Reshaping a nanobody against a Streptomyces STAS domain protein

The target is a STAS domain-containing protein from Streptomyces.

Target sequence: MSSVSGSDDRPSDPTRSHAAGLPYLSQHEQEGAWVVAVHGAFDSNSTPSLSAALEAGAASFSKVVVDAAGLTIADSTVLNVLLTFNRTAAARLYVARPAPPLRRVLELTGADTVLDIRPTVEDALAP

Starting nanobody, numbered sequentially along the chain: DVQLVESGGGLVQPGGSLRLSCAASESIISKHIFAWYRQGPGEQRELVAVILIDGFALYADSVKGRFTISRDNAKNMVYLLMSNLRPEDTAVYYCNRDLSGPWGQGTQVTVSS

Backbone model:
Amino acid sequence: MSSVSGSDDRPSDPTRSHAAGLPYLSQHEQEGAWVVAVHGAFDSNSTPSLSAALEAGAASFSKVVVDAAGLTIADSTVLNVLLTFNRTAAARLYVARPAPPLRRVLELTGADTVLDIRPTVEDALAP
Amino acid sequence: DVQLVESGGGLVQPGGSLRLSCAASESIISKHIFAWYRQGPGEQRELVAVILIDGFALYADSVKGRFTISRDNAKNMVYLLMSNLRPEDTAVYYCNRDLSGPWGQGTQVTVSS
């Protein structure tokens, strides 16, 4: 558990926890799409946050892009989140820049034939 | 540790069918992905099929259209229905939890004329 935030602790940059090696997400709108950038090692403890970010994007955008360049470890729980969202959400999902760990899992399972994989975020944003 | 017990293998002629079973020792499998792997003589173990938590399935190209993975969460069972079997399907088949979990002892499938 992080240090308690309050009146004596004004976090000016919530991304500071990233330096400790913990997984994190950053999210923003870009060109009418919701972009979720993933960083660090995601597993069953952290993938609920990824799922929540994707669903939040789908509530307002028709395109959601996962920028996976910073994903250093990915296991079957990441795959489950991506494939479930791809099948069930109203928004279109794109996975950009899968790093070697995720790319290996996608290739091994054939998920790369089901998911829309793009080499860059710019490609994923293109019509 | 969870124990996975494969069964249902045997000797079958080309074009035949078999159904493999994987019994999990844990009472709840509904939160886990399962896969079948196989290892032919002198070969490395290869992925055959994956079933996700919601039941969605993925298959290796070599078995698409011939094999079906399924799960019965109430019985803690995972299955592989193999149809139109070929000699190259000859292998020991292993059930696996979460693509990195414990391995069972496997069940031998032999396809020969």

Every structure and outcome here is a computed prediction, not a measurement from an assay.

1. If I33S, L52I, Y59I and L99M are made, the nanobody is predicted to bind worse than the starting design, which remains the current lead. The mutations span all three CDR loops, making position 33 small and polar and removing an aromatic ring at 59. Neither design has a reliable placement on the target, so contacts cannot explain the difference.

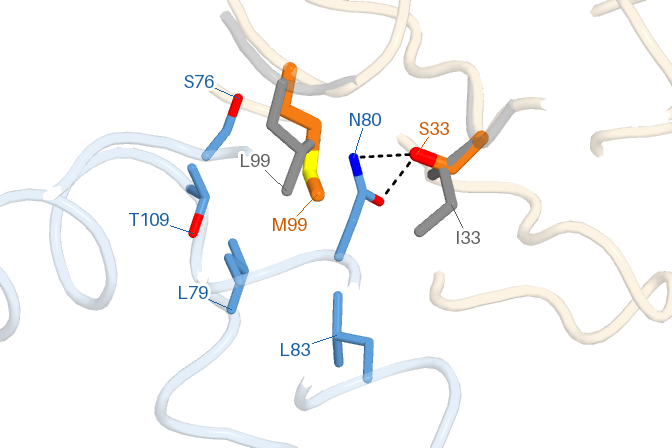
Binder mutations L99M and I33S near target S76, L79, N80, L83 and T109, with old side chains gray, new ones orange and target residues blue. In every panel, a dashed line is a polar contact in that particular model; the text counts only contacts that most of the models share.

2. L52M, F56P and L99F versus the current lead: the predicted advantage goes to the lead. Proline removes a ring from CDR2 and restricts its backbone, while phenylalanine adds bulk to CDR3. With neither design docked convincingly, the cause stays open.

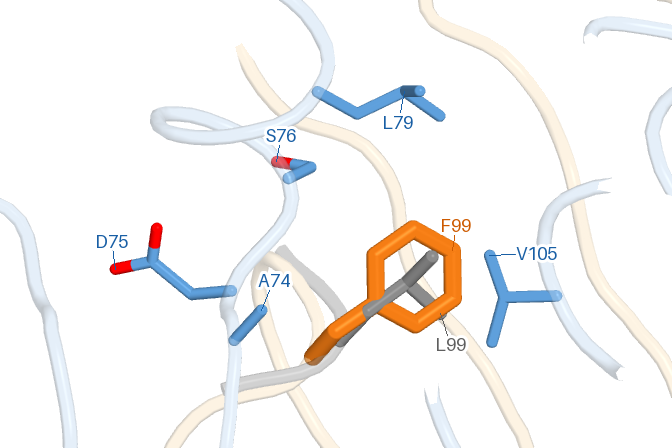
Binder mutation L99F near target A74, D75, S76, L79 and V105.

3. In the I33V, F34M and Y59K variant, the modelled interaction is greatly strengthened, and this becomes the current lead. A credible complex appears, with binder V33 in CDR1 resting against the target's helical residues S76 and N80. Valine is one carbon smaller than isoleucine and may fit there more easily. Binder M34 and K59 make no lasting target contact but could act indirectly, so the gain belongs to all three together.

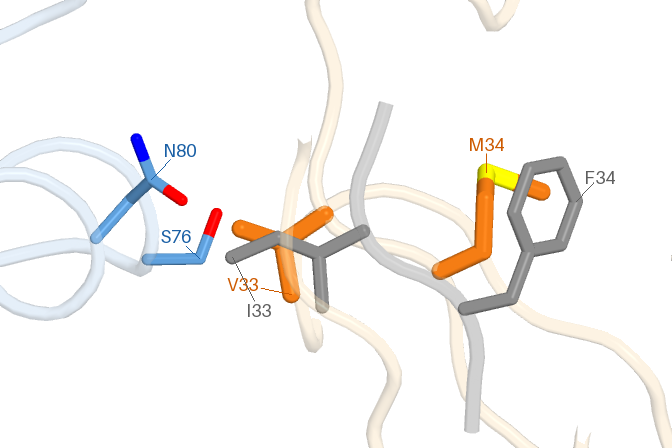
Binder mutations I33V and F34M, with target S76 and N80.

4. The V50P, F56Y, K59Y and S100D mutations seem to help predicted binding, and all four enter the current lead. Binder V50 only grazes target T109, whereas P50 sits against it. Binder Y56 lies against target R87 as F56 does, keeping a ring that suits arginine's flat charged group while adding a hydroxyl. Binder positions 59 and 100 have no stable contact before or after, and the return to Y59 shows that lysine is dispensable here. Closer packing by proline may contribute, though this step does not isolate it.

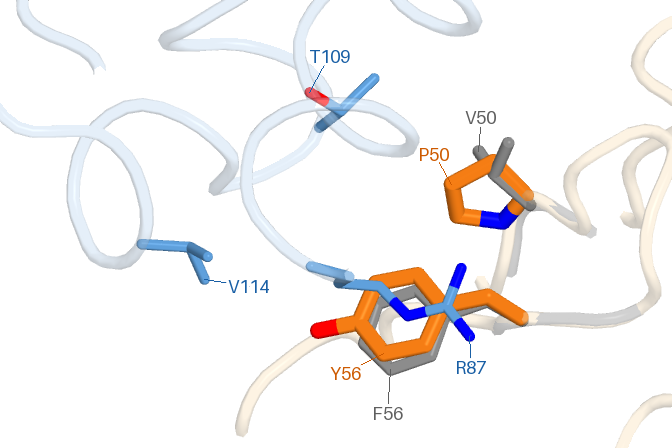
Binder mutations F56Y and V50P, with target R87, T109 and V114.

5. With V33M, I53H and Y56W, the nanobody is expected to bind far worse, so the lead stays. Binder M33 additionally reaches target L79, and W56 adds target L83 and V114. However, binder I53's packing and backbone hydrogen bond with target N80 give way to H53 against target T84, and binder L58 loses target T109. The larger side chains may gain their new contacts by displacing more useful ones.

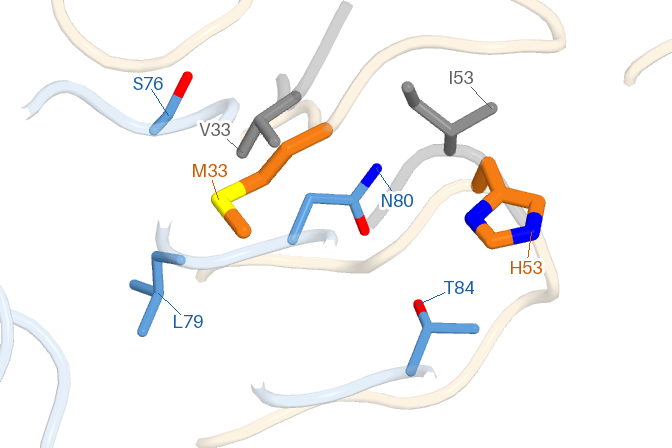
Binder mutations V33M and I53H, with target S76, L79, N80 and T84.

6. V33W, P50H, L52D and I53L versus the current lead: a large predicted advantage to the lead. The variant has no dependable placement. In the lead, binder V33, L52 and I53 all gather around target N80, where a bulky tryptophan and a charged aspartate could plausibly disrupt the fit.

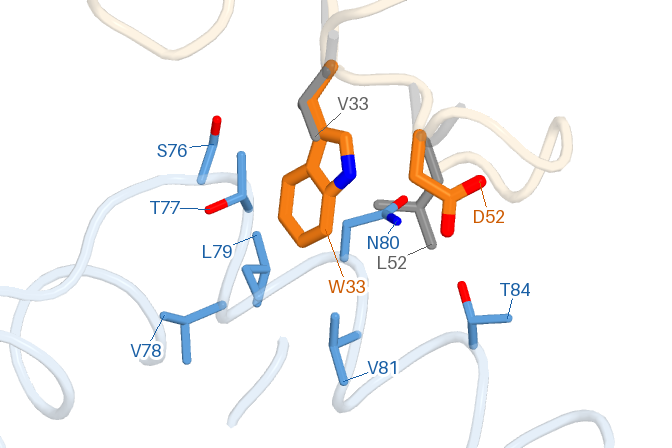
Binder mutations V33W and L52D, with target S76 through V81 and T84.

7. In the L52F, I53F and Y56F variant, the computed interaction is much weaker. Binder F52 keeps target N80 and L83 and adds L79. Binder F53 keeps the backbone hydrogen bond to target N80 and adds target T77, while F56 stays against target R87. These contacts do not explain the loss, but they show that touching more residues need not improve a design.

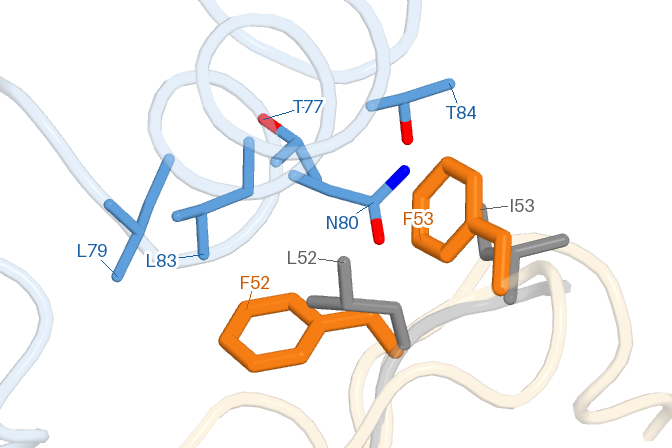
Binder mutations L52F and I53F, with target T77, L79, N80, L83 and T84.

8. The P50K, Y56L and L99I mutations seem to hurt predicted binding badly. In the lead, these positions meet target T109, R87 and S76 respectively, but the variant cannot be placed with confidence. A long, charged lysine may suit compact proline's site poorly, and leucine offers the target's arginine no aromatic face.

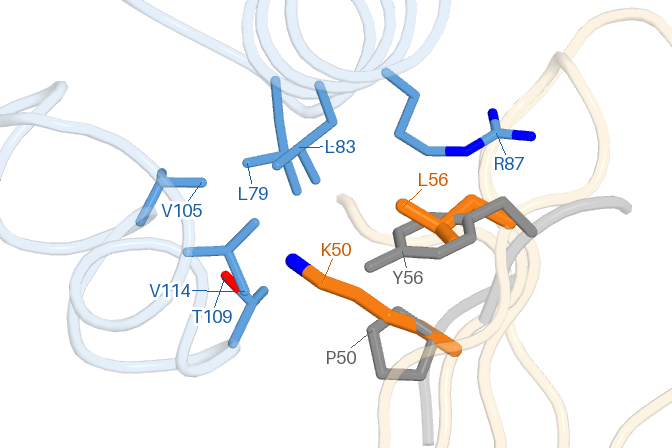
Binder mutations Y56L and P50K near target L83, R87, T109 and V114.

9. If I28T, I29F, K31L and V33I are made, the nanobody is predicted to bind far worse. Its position on the target becomes uncertain. Of these CDR1 residues, only V33 has steady contacts in the lead, with target S76 and N80. Either the extra carbon there or a loop reshaped by the other mutations could be responsible.

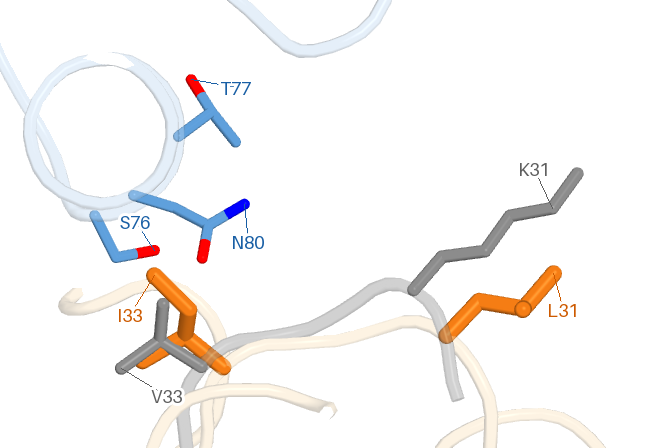
Binder mutations V33I and K31L, with target S76, T77 and N80.

10. V33Y, P50G, L58W and D98S versus the current lead: the prediction strongly favors the lead. There, binder L58 lies against target T109 and A111, and binder D98 hydrogen bonds to target S76. The variant yields no trustworthy complex. Two large rings may crowd the interface, while glycine loosens the backbone and serine may fall short of aspartate's partner.

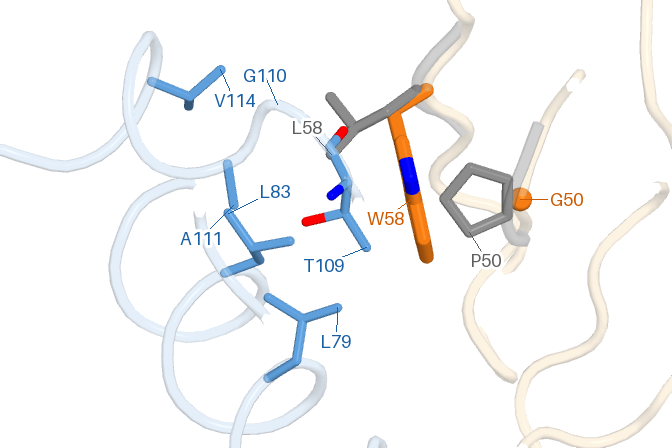
Binder mutations L58W and P50G near target T109, G110, A111 and V114.

11. In the L52E, I53V, Y56F and L58F variant, the modelled interaction is greatly weakened, and no clear binding arrangement emerges. The lead's L52 touches target N80 and the hydrophobic L83. Burying glutamate's charge there would probably be costly, although the other three CDR2 mutations may share the blame.

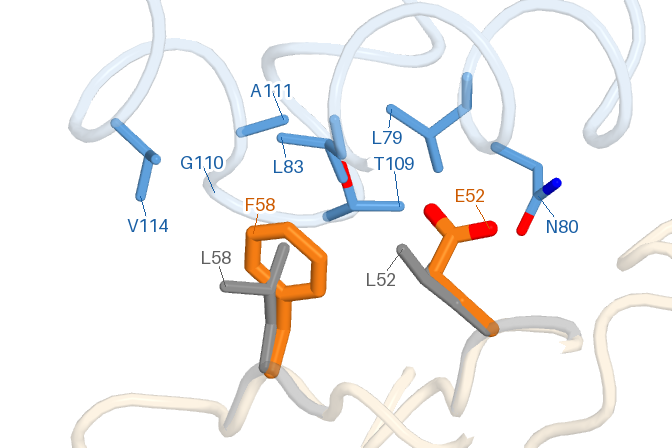
Binder mutations L58F and L52E near target N80, L83, T109 and A111.

12. The L52F, Y56R, L58Q and L99M mutations appear to do considerable harm to predicted binding, leaving the docking uncertain. Judging from the lead, binder R56 would bring a positive charge beside target R87. Glutamine at 58 would also put a polar amide where leucine covers target T109 and A111.

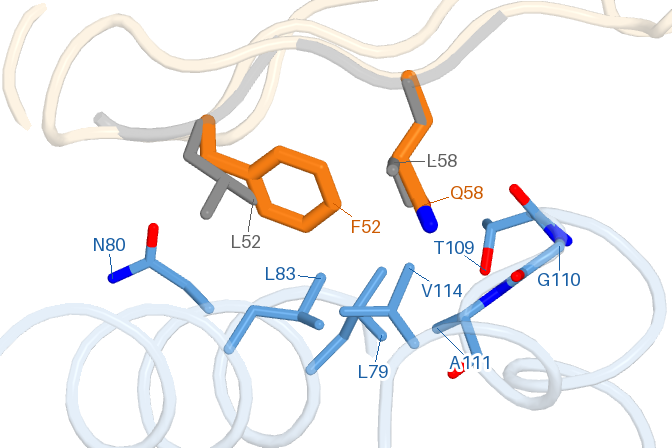
Binder mutations L58Q and L52F near target N80, L83, T109 and A111.

13. With V33I, P50V and Y56F, the nanobody is expected to bind far worse. Binder I33 and F56 keep the same partners, but V50 only brushes target T109, binder L52 loses target N80, and binder L58 loses target T109. These three reversions suggest that small differences affect how neighboring residues sit. The variant still has a defined placement while differing from the start only by F34M and S100D, hinting that one or both help indirectly.

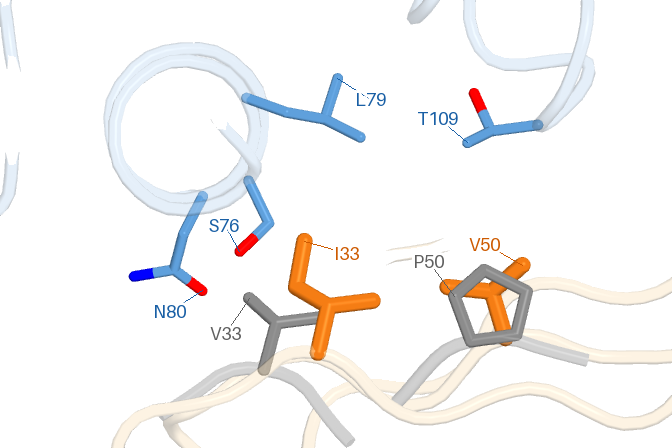
Binder mutations V33I and P50V, with target S76, L79, N80 and T109.

14. L52Y, Y56F and D98S versus the current lead: the lead is far ahead in predicted binding. The variant's contacts cannot be read reliably. Tyrosine may be too large for leucine's place beside target N80 and L83, and serine may forfeit the hydrogen bond to target S76.

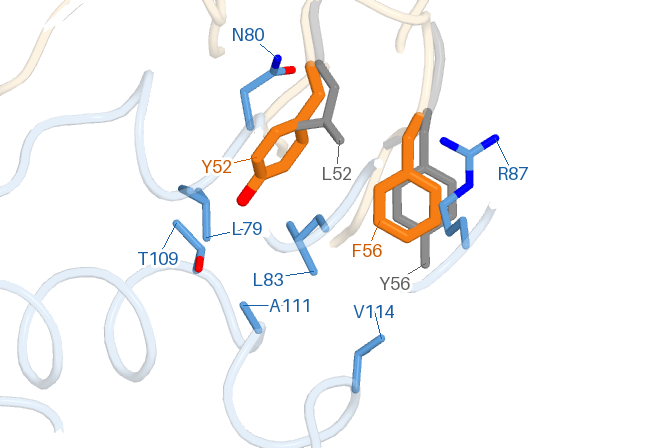
Binder mutations L52Y and Y56F near target L79, N80, L83 and R87.

15. In the P50Y, Y56E and D98Y variant, the computed interaction is sharply weakened, with no convincing complex. Glutamate might look like a natural partner for target R87, but it sacrifices the ring that rests there. Any attraction could also be outweighed by bulky tyrosines beside target T109 and S76.

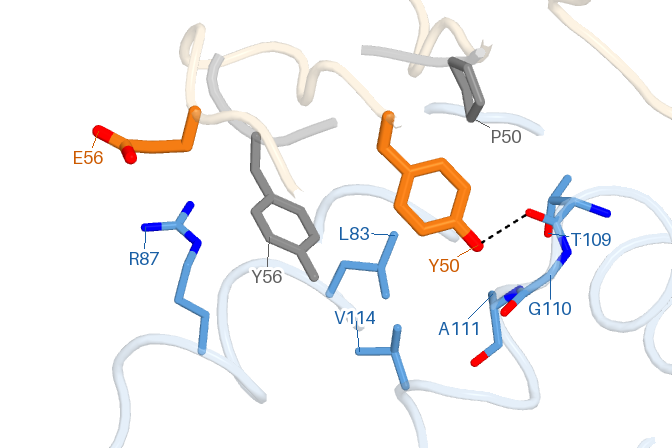
Binder mutations P50Y and Y56E near target L83, R87, T109 and V114.

16. The V33A, L52F and L99I mutations seem to hurt greatly in the prediction, and the nanobody's placement becomes unreliable. All three side chains stay hydrophobic, but they change size or branching where the lead meets target S76, N80 and L83. This suggests that the helix needs a matching shape as well as nonpolar partners.

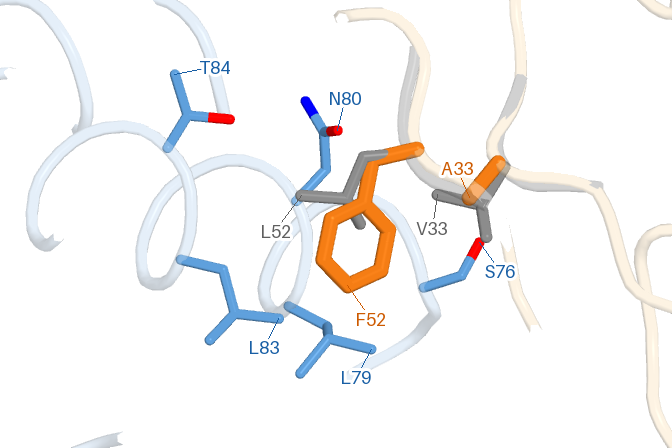
Binder mutations L52F and V33A, with target S76, L79, N80, L83 and T84.

17. If V33M, P50V and D100T are made, the nanobody is predicted to bind much worse. It shifts on the target: binder M33 now meets target I73 and V105, V50 meets target L108, and T100 skims target P101. Meanwhile, binder L52, L58 and L99 lose target N80, A111 and S76 respectively. The new contacts apparently fail to make up for the old ones.

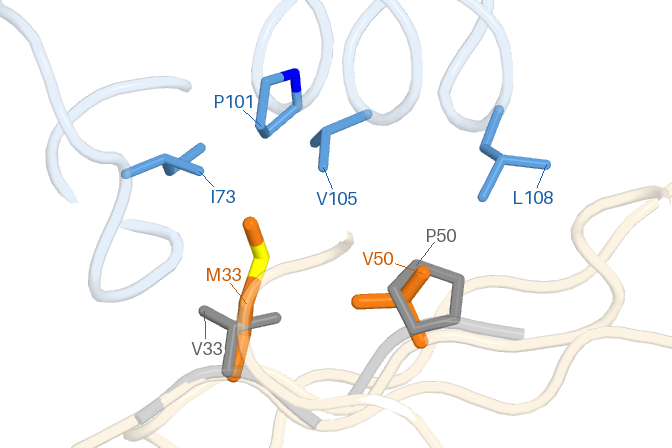
Binder mutations V33M and P50V, with target I73, P101, V105 and L108.

18. P50D, I53E and Y56H versus the current lead: a wide predicted margin for the lead. The variant has no well-defined position. Two carboxylates replace nonpolar side chains that lie against target T109 and N80, and neither partner offers a positive charge to offset the likely cost of shedding water.

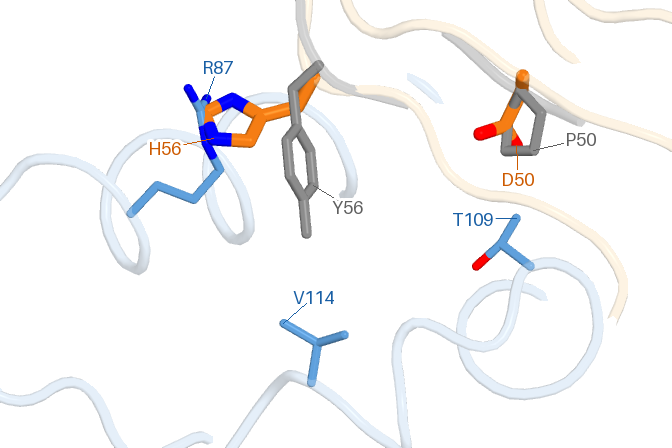
Binder mutations P50D and Y56H, with target R87, T109 and V114.

19. In the L58F, D98Y and L99M variant, the modelled interaction is far weaker, and the docking is again uncertain. Both CDR3 residues that meet target S76 change at once, including the hydrogen-bonding aspartate. Phenylalanine may also fit less well than leucine against target T109 and A111.

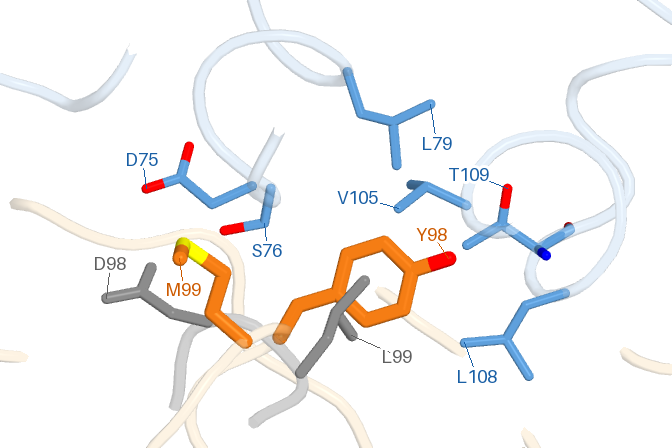
Binder mutations D98Y and L99M near target D75, S76, L79 and V105.

The best design overall is the lead from step 4, carrying I33V, F34M, V50P, F56Y and S100D. It has a confidently modelled interface and is predicted to bind far better than the start.

Final sequence: DVQLVESGGGLVQPGGSLRLSCAASESIISKHVMAWYRQGPGEQRELVAPILIDGYALYADSVKGRFTISRDNAKNMVYLLMSNLRPEDTAVYYCNRDLDGPWGQGTQVTVSS

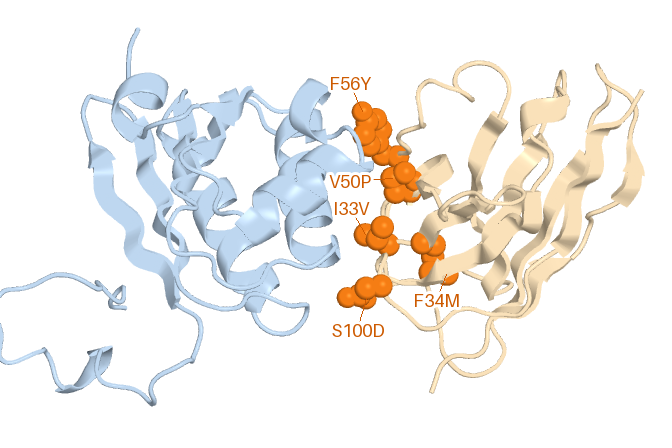
The whole final complex, with the target pale blue, the binder pale orange and side chains that differ from the start as orange spheres.

Against this target, the predictions favor modestly sized aliphatic side chains along the helix bearing S76, N80 and L83. Binder V33, L52, I53 and L99 supply that packing, supported by hydrogen bonds from the I53 backbone to target N80 and from binder D98 to target S76. At target R87, they favor an aromatic ring and a nearby acid: binder Y56 rests against it while binder D54 forms a salt bridge. Nonpolar residues cover a second patch, with binder framework L47 on target L108 and T109, compact P50 on target T109, and L58 on target T109 and A111.

The predictions disfavor sets of mutations that put bulky rings at binder positions 33, 50, 52, 53 or 58, add charge at 50, 52 or 53, or replace Y56 or D98. Because the mutations come in groups, and binder L47 and D54 are never varied, these preferences are inferences. Overall, they favor preserving the close fit around target N80 and T109 over reaching for extra contacts with larger side chains.